The target, a maleylpyruvate isomerase family mycothiol-dependent enzyme from Kocuria flava: MPWIGPPLGAAMMASARIMEIFAHGQDVRDALGLPPAASPRLRHVAHLAVAARDYAFAQRRMDPPTEPFRVELTHKDETWTWGPADAAQRVHGAALDFALLATRRRHRQDCAVSAEGPDADAWLDVVQAYAGPPGPGREPGSAIR

The starting design, a 68-residue minibinder: MDLELIFDIFEDDPELFLSLSQRKFRRVYREAARLYRENTGEPVEPPTDEELAAAYRQMRAYFRRRNQ

Structure prediction before any mutation:
């Protein structure tokens, strides 16, 4: 439902567009043989993936976890965080790698992202920042050097 | 992948676009569109060669003006 200020749908649409540009921009970079590029906009891609945690489990017909995860992602000299600092299950790593994983542009084995806890570990195999069914993704070891 | 999206991608990196010939741009587009289908599983009707050539010329004029 629209709000007097910016509508919630409009904010989500803007983040989804940022995600599309990142993911499909990586398809262009892969076609050119270029390595992935980090930017501050990755924060929006990561936010979508975190916000869509339970959706990602549901897409794989899995029960979502009942408690939030702590997510800590590094971008340059900053750490971006989501979730309670004292959460039992945690995810941490490079923000770029997490965004590549969450958009299915890289396989988990090619990403510098780690999980603590069984549900967080399972999440790294299913995380998606996009709506719709899971795609086939990239094969392990297919990353561009 | 539609032409509006490819424009937005290169708006983030106009120097990369300007490094491409028209032929390289068309090849890159077709390869990126193929990777798009492999990652999402959804079919995407690509533009024709004529549409890609026209898009390249429009984008090149646009990005050259902005980068001066």
């Amino acid at each position: 439902m629209p709000w007097i200020g910016p509508p919630l749908g409009a904010a989500m649409m803007a983040s989804a567009r940022i995600m599309e540009i990142f993911a499909h921009g990586q398809d262009v970079r892969d076609a050119l043989g270029l390595p992935p590029a980090a930017s501050p906009r990755l924060r929006h891609v990561a936010h979508l993936a975190v916000a869509a945690r339970d959706y990602a489990f549901a897409q794989r017909r899995m029960d979502p976890p009942t408690e939030p995860f702590r997510v800590e992602l590094t971008h340059k000299d900053e750490t971006w965080t989501w979730g309670p600092a004292d959460a039992a299950q945690r995810v941490h790593g490079a923000a770029l790698d997490f965004a590549l994983l969450a958009t299915r542009r890289r396989h988990r084995q090619d990403c510098a992202v780690s999980a603590e806890g069984p549900d967080a570990d399972a999440w790294l195999d299913v995380v998606q920042a996009y709506a719709g069914p899971p795609g086939p993704g990239r094969e392990p070891g297919s990353a561009i050097r | 992948m539609d032409l509006e999206l490819i424009f937005d991608i290169f708006e983030d990196d106009p120097e990369l676009f300007l490094s491409l010939s028209q032929r390289k741009f068309r090849r890159v587009y077709r390869e990126a569109a193929r990777l798009y289908r492999e990652n999402t599983g959804e079919p995407v009707e690509p533009p024709t060669d004529e549409e890609l050539a026209a898009a390249y010329r429009q984008m090149r004029a646009y990005f050259r003006r902005r980068n001066q």

The site centers on a target helix running through Arg17, Ile21, His24, Val28 and Leu32, with Arg41 and the loops carrying Arg105 and Gly137 nearby. The binder meets it with residues from three helices. All structures and binding effects here are computational predictions that experiments have yet to test. Each mutant is made from, and compared with, the parent sequence, meaning the best design so far.

What does arginine in place of Glu38 do in the binder's third helix? The swap is predicted to be neutral and is not kept. Glutamate only grazes target Pro136, while arginine sits near the like charge of target Arg138, apparently at little net cost.

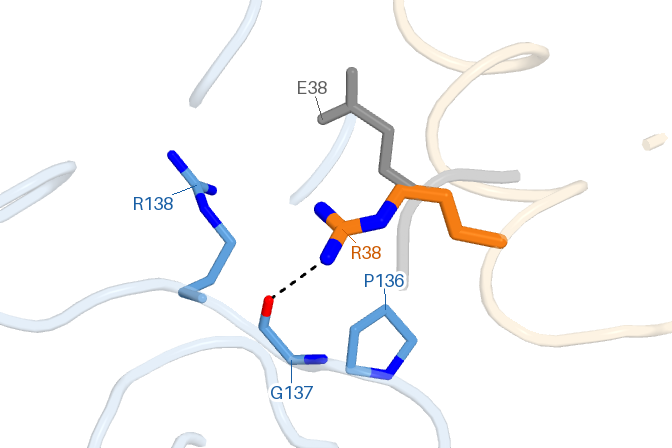
Arginine (orange, new) in place of Glu38 (gray, old), with target Pro136, Gly137 and Arg138 in blue. Here and below, any dashes link polar atoms that lie close in one sampled model; the text follows the consensus of the predictions, so the two can differ.

How does leucine in place of the binder's Val28 fare? It is predicted to be strongly deleterious. This third-helix valine rests against target Leu32, and with leucine no reliable binding arrangement emerges. The longer side chain may fit poorly, even though it is also hydrophobic.

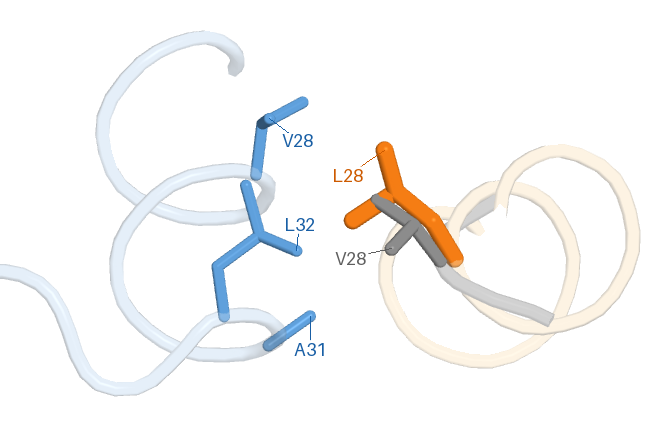
Leucine in place of binder Val28, with target Val28, Ala31 and Leu32.

What if the third helix takes asparagine in place of Lys24, lysine in place of Val28 and isoleucine in place of Asn39? A severely deleterious effect is predicted. In the parent sequence, the first two lie by target Leu32 and the third meets target Arg105. The mutant cannot be placed with confidence. Losing valine's hydrophobic contact could matter, but no swap is isolated.

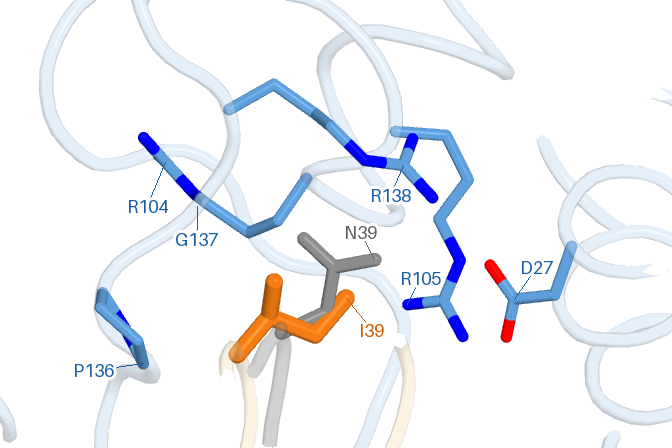
Isoleucine in place of Asn39, laid onto the parent's pose near target Arg105 and Gly137.

What follows from leucine in place of Phe10, phenylalanine in place of Leu35 and phenylalanine in place of Tyr36? Together they are predicted to be highly deleterious. The original residues, on the first and third helices, touch target Val28, Asp27 and His24, respectively. How the mutant would dock is uncertain, so its contacts offer no explanation.

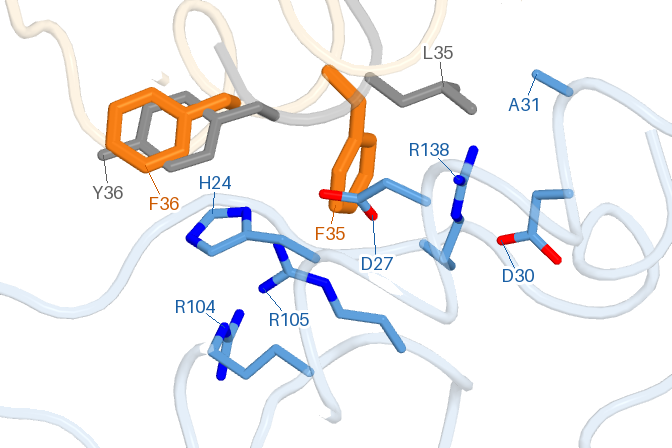
Phenylalanine in place of both Leu35 and Tyr36, with target His24, Asp27 and Ala31.

How about glutamate in place of Asp12, histidine in place of Ala32 and glutamine in place of Asn39? The prediction is strongly deleterious. Binder Asp12 forms a salt bridge with target Arg41, Ala32 nestles against target Asp27 and Val28, and Asn39 meets target Arg105. Every replacement is larger, so crowding might explain why no dependable complex emerges.

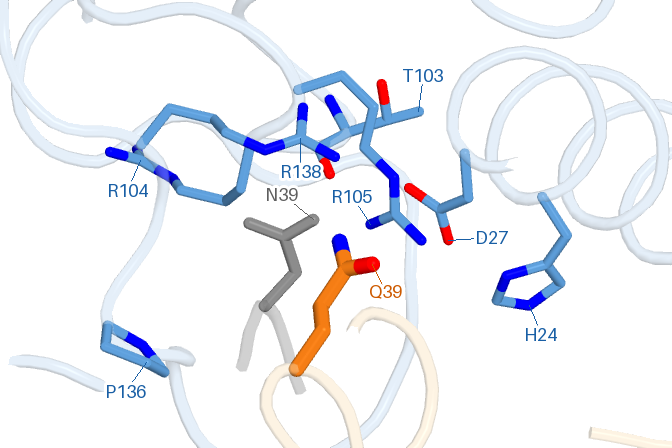
Glutamine in place of Asn39, superimposed on the parent's pose near target Arg104 and Arg105.

What happens with leucine in place of Met1, glutamine in place of Leu5 and phenylalanine in place of Tyr36? This set is predicted to be very deleterious. The new Leu1 and Phe36 both contact target His24. However, where first-helix Leu5 covers target Glu20, Ile21 and His24, glutamine merely brushes His24, and binder Asp8 and Ile9 lose target Ile21. A polar side chain may loosen this patch, though the other swaps could contribute.

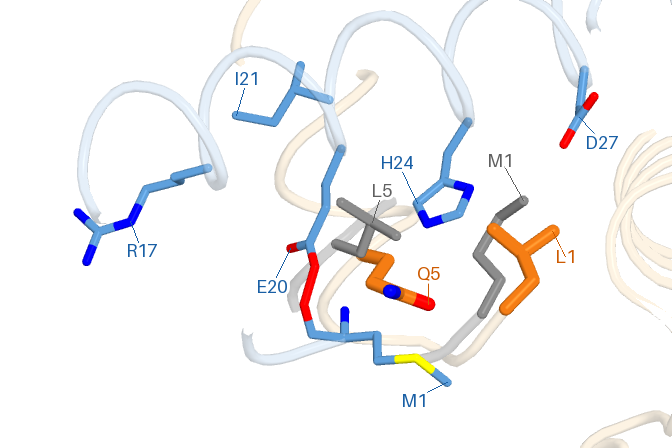
Glutamine in place of Leu5 and leucine in place of binder Met1, with target Glu20, Ile21 and His24.

What is the effect of alanine in place of Asn39? It is predicted to be beneficial, and this mutant becomes the parent sequence. Alanine keeps the contact with target Arg105, and its backbone hydrogen-bonds to that of target Gly137. Binder Leu35 also gains target Ala31, although Asp13 loses its salt bridge to target Arg29. The small, helix-favoring residue probably lets the third helix approach the target loop.

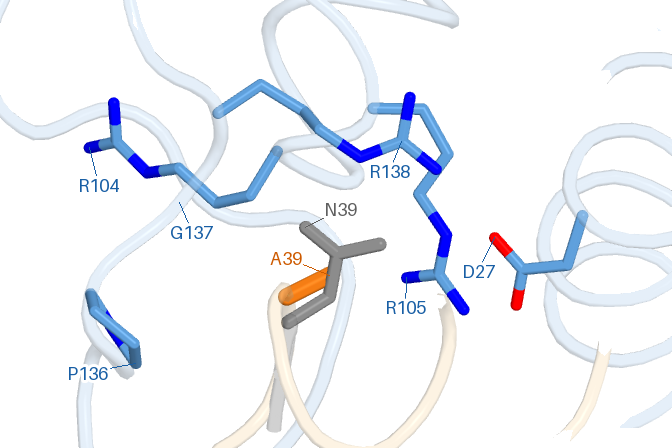
Alanine in place of Asn39, with target Arg105, Gly137 and Arg138.

How does the binder respond to serine in place of Glu4, proline in place of Phe10 and phenylalanine in place of Tyr36? The combination is predicted to be severely deleterious. The old residues respectively skim target Arg17 and lie against target Val28 and His24, whereas the mutant has no convincing placement. Proline lacks a backbone amide hydrogen and may disrupt the first helix, but it is not tested alone.

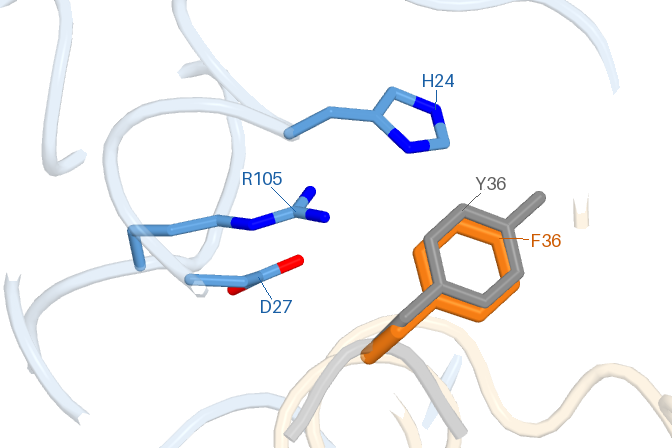
Phenylalanine in place of Tyr36, with target His24, Asp27 and Arg105.

What comes of isoleucine in place of Leu5? The swap is predicted to be beneficial and joins Ala39 in the parent sequence. Isoleucine retains leucine's contacts with target Glu20, Ile21 and His24 and adds Arg17. Branching closer to the backbone seems to fit the same hydrophobic bulk better to this surface.

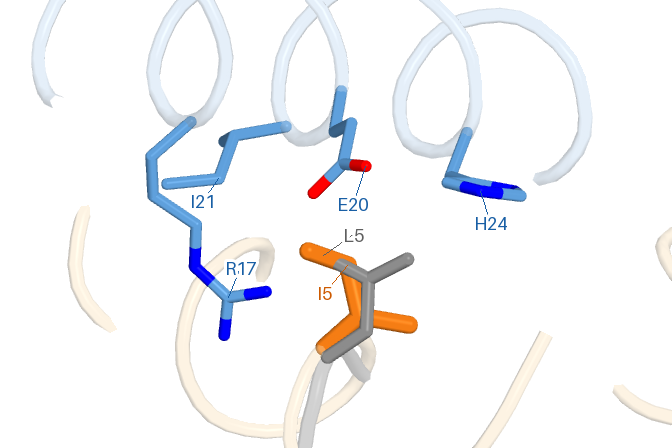
Isoleucine in place of Leu5, with target Arg17, Glu20, Ile21 and His24.

And aspartate in place of Glu15, in the second helix? A neutral result is predicted, so the parent sequence stays. Neither acidic side chain makes lasting contact with the target. Binder Ile5 loses its contact with target Arg17, suggesting that this contact alone is not decisive.

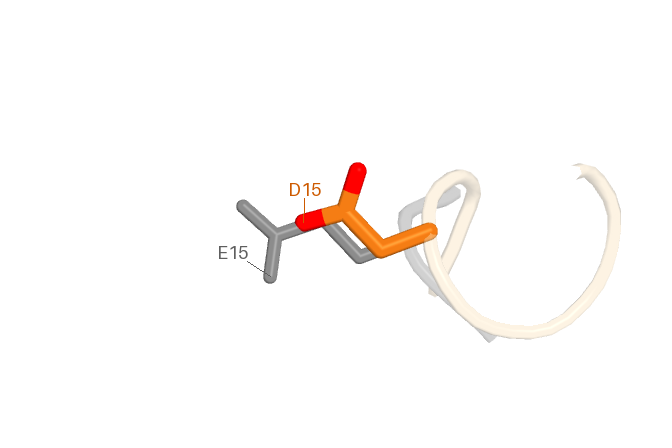
Aspartate in place of Glu15, with no target residue close enough to draw.

What results from phenylalanine in place of Ile6, glutamate in place of Asp8 and asparagine in place of Ala39? These swaps are predicted to be strongly deleterious. Phe6 meets target Val28 more fully, and Glu8 preserves the salt bridge to target Arg17. But Asn39 lacks the backbone bond to target Gly137, and Leu35 loses target Ala31 and a backbone hydrogen bond to target Arg138. Undoing the alanine swap likely contributes.

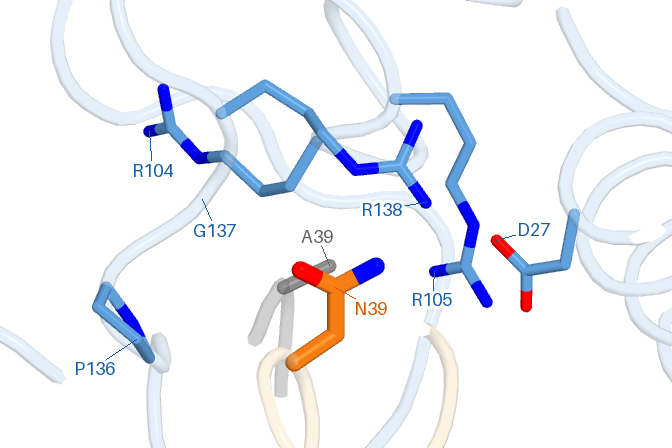
Asparagine in place of Ala39, with target Arg105, Gly137 and Arg138.

How does asparagine in place of Glu38 turn out? It is predicted to be highly deleterious. Both residues only skim target Pro136 and Gly137, but the backbone hydrogen bond between binder Leu35 and target Arg138 disappears. Removing negative charge near that arginine might matter, yet the neutral arginine swap argues against charge alone. The contacts explain this large effect only partly.

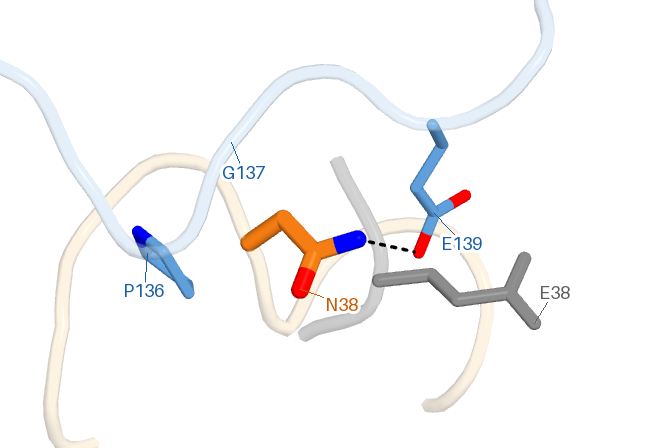
Asparagine in place of Glu38, with target Pro136, Gly137 and Glu139.

What about methionine in place of Ile9, methionine in place of Lys24 and lysine in place of Thr40? The predicted effect is very deleterious. First-helix Ile9 lies against target His24 and Gly25, while Met9 reaches Gly25, Val28 and Arg29, with the binder docked differently. Binder positions 24 and 40 lose their faint contacts. The new arrangement seems poorer, though no single swap can be blamed.

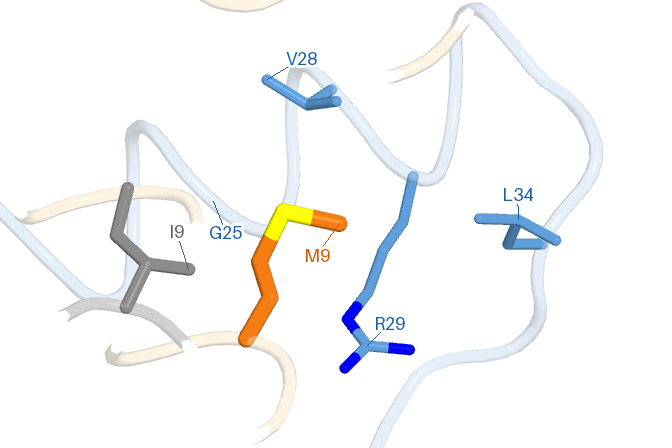
Methionine in place of Ile9, with the old binder laid onto the new pose near target Gly25, Val28 and Arg29.

What do glutamate in place of Asp8, valine in place of Ile9 and serine in place of Tyr36 do? They are predicted to be beneficial together, and all enter the parent sequence. Glu8 maintains the salt bridge to target Arg17, and Val9 touches target Ile21 and Gly25. Ser36 trades tyrosine's contact with target His24 for a hydrogen bond to target Arg105, while Thr40 gains target Tyr130. Smaller side chains at 9 and 36 may allow closer seating, but the credit cannot be divided.

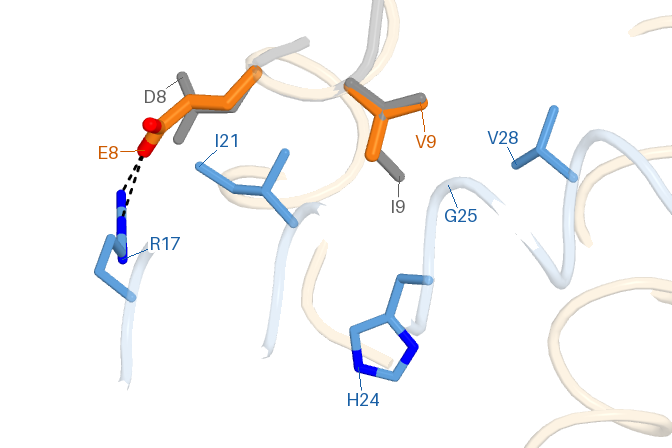
Valine in place of Ile9 and glutamate in place of Asp8, with target Arg17, Ile21 and Gly25.

Where does lysine in place of Glu31 lead? The charge reversal is predicted to be neutral and is not carried forward. Either residue leans from the third helix onto target Ala31, a contact that presumably depends more on the side chain's carbon stem than on its charged tip.

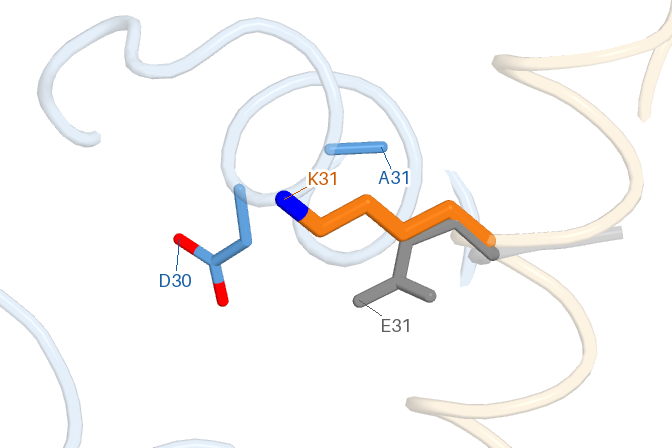
Lysine in place of Glu31, with target Asp30 and Ala31.

How does a mutant fare with methionine in place of Phe10, tyrosine in place of Leu16 and phenylalanine in place of Glu38? The prediction is strongly deleterious. Phe38 lies against target Gly137 and Arg138 and bonds to the Gly137 backbone, and other contacts appear elsewhere. However, Met10 loses target Val28, Tyr16 loses target Leu34, and the salt bridges to target Arg17 and Arg41 vanish. These losses appear to outweigh the gains.

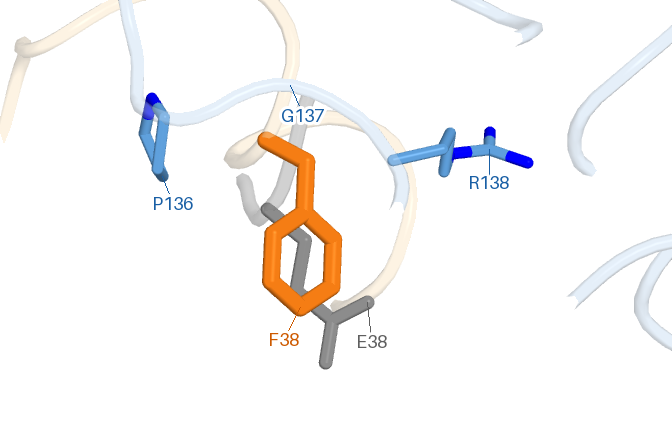
Phenylalanine in place of Glu38, with target Pro136, Gly137 and Arg138.

What if methionine in place of Phe10 comes with valine in place of Leu16 and lysine in place of Arg37? This is predicted to be deleterious. Met10 still meets target Val28, and neither residue at 37 steadily touches the target. Second-helix Val16 hardly reaches target Leu32 and Leu34, which leucine covers. That thinner packing may be the cost, despite binder Val9 gaining target His24 and Asp13 pairing with target Arg29.

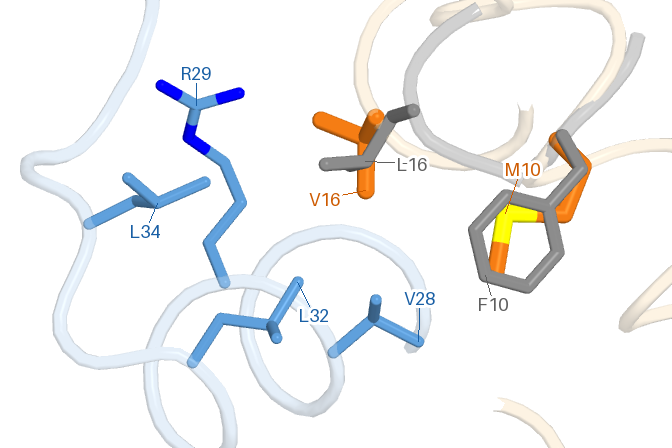
Valine in place of Leu16 and methionine in place of Phe10, with target Val28, Leu32 and Leu34.

What does threonine in place of the binder's Val28 do? The swap is predicted to be neutral, leaving the parent sequence unchanged. Threonine keeps the contact with target Leu32, and binder Val9 picks up target His24. Threonine shares valine's compact, branched shape, so the contrast with leucine suggests that shape matters more here than hydrophobicity.

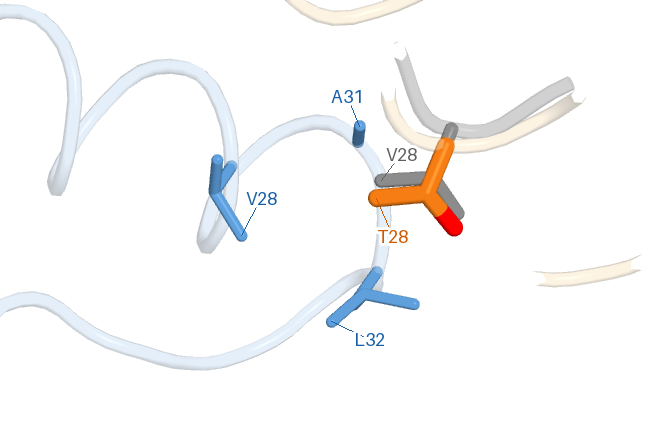
Threonine in place of binder Val28, with target Val28, Ala31 and Leu32.

The best design overall, predicted to be far better than the start, carries the new residues Ile5, Glu8, Val9, Ser36 and Ala39: MDLEIIFEVFEDDPELFLSLSQRKFRRVYREAARLSREATGEPVEPPTDEELAAAYRQMRAYFRRRNQ

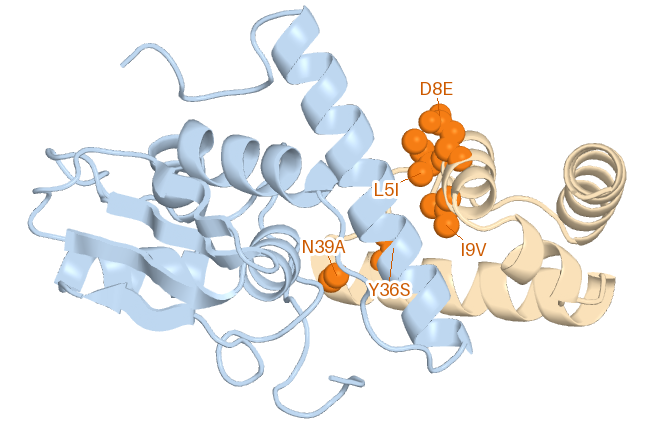
The final complex, with the target pale blue, the binder pale orange and side chains that differ from the start as orange spheres.

The predictions favor a binder that covers the target helix with closely fitted hydrophobic side chains: isoleucine at 5 against target Ile21 and His24, valine at 9 over target Gly25, phenylalanine at 10 on target Val28, and leucine at 16 across target Leu32 and Leu34. Acidic residues at binder positions 8 and 12 pair with target Arg17 and Arg41.

On the third helix, they favor valine or threonine at 28, retention of Ala32 and Leu35, and alanine at 39, where the backbone meets target Gly137. Serine at 36 supplies a hydrogen bond to target Arg105, though it is supported only together with Glu8 and Val9. Binder positions 15 and 31 tolerate the swaps tried. The clearest things to avoid are leucine at 28 and asparagine at 38. Less certainly, the combined swaps argue against a polar residue at 5, proline at 10, a shorter side chain at 16, and added bulk at 32 or 39.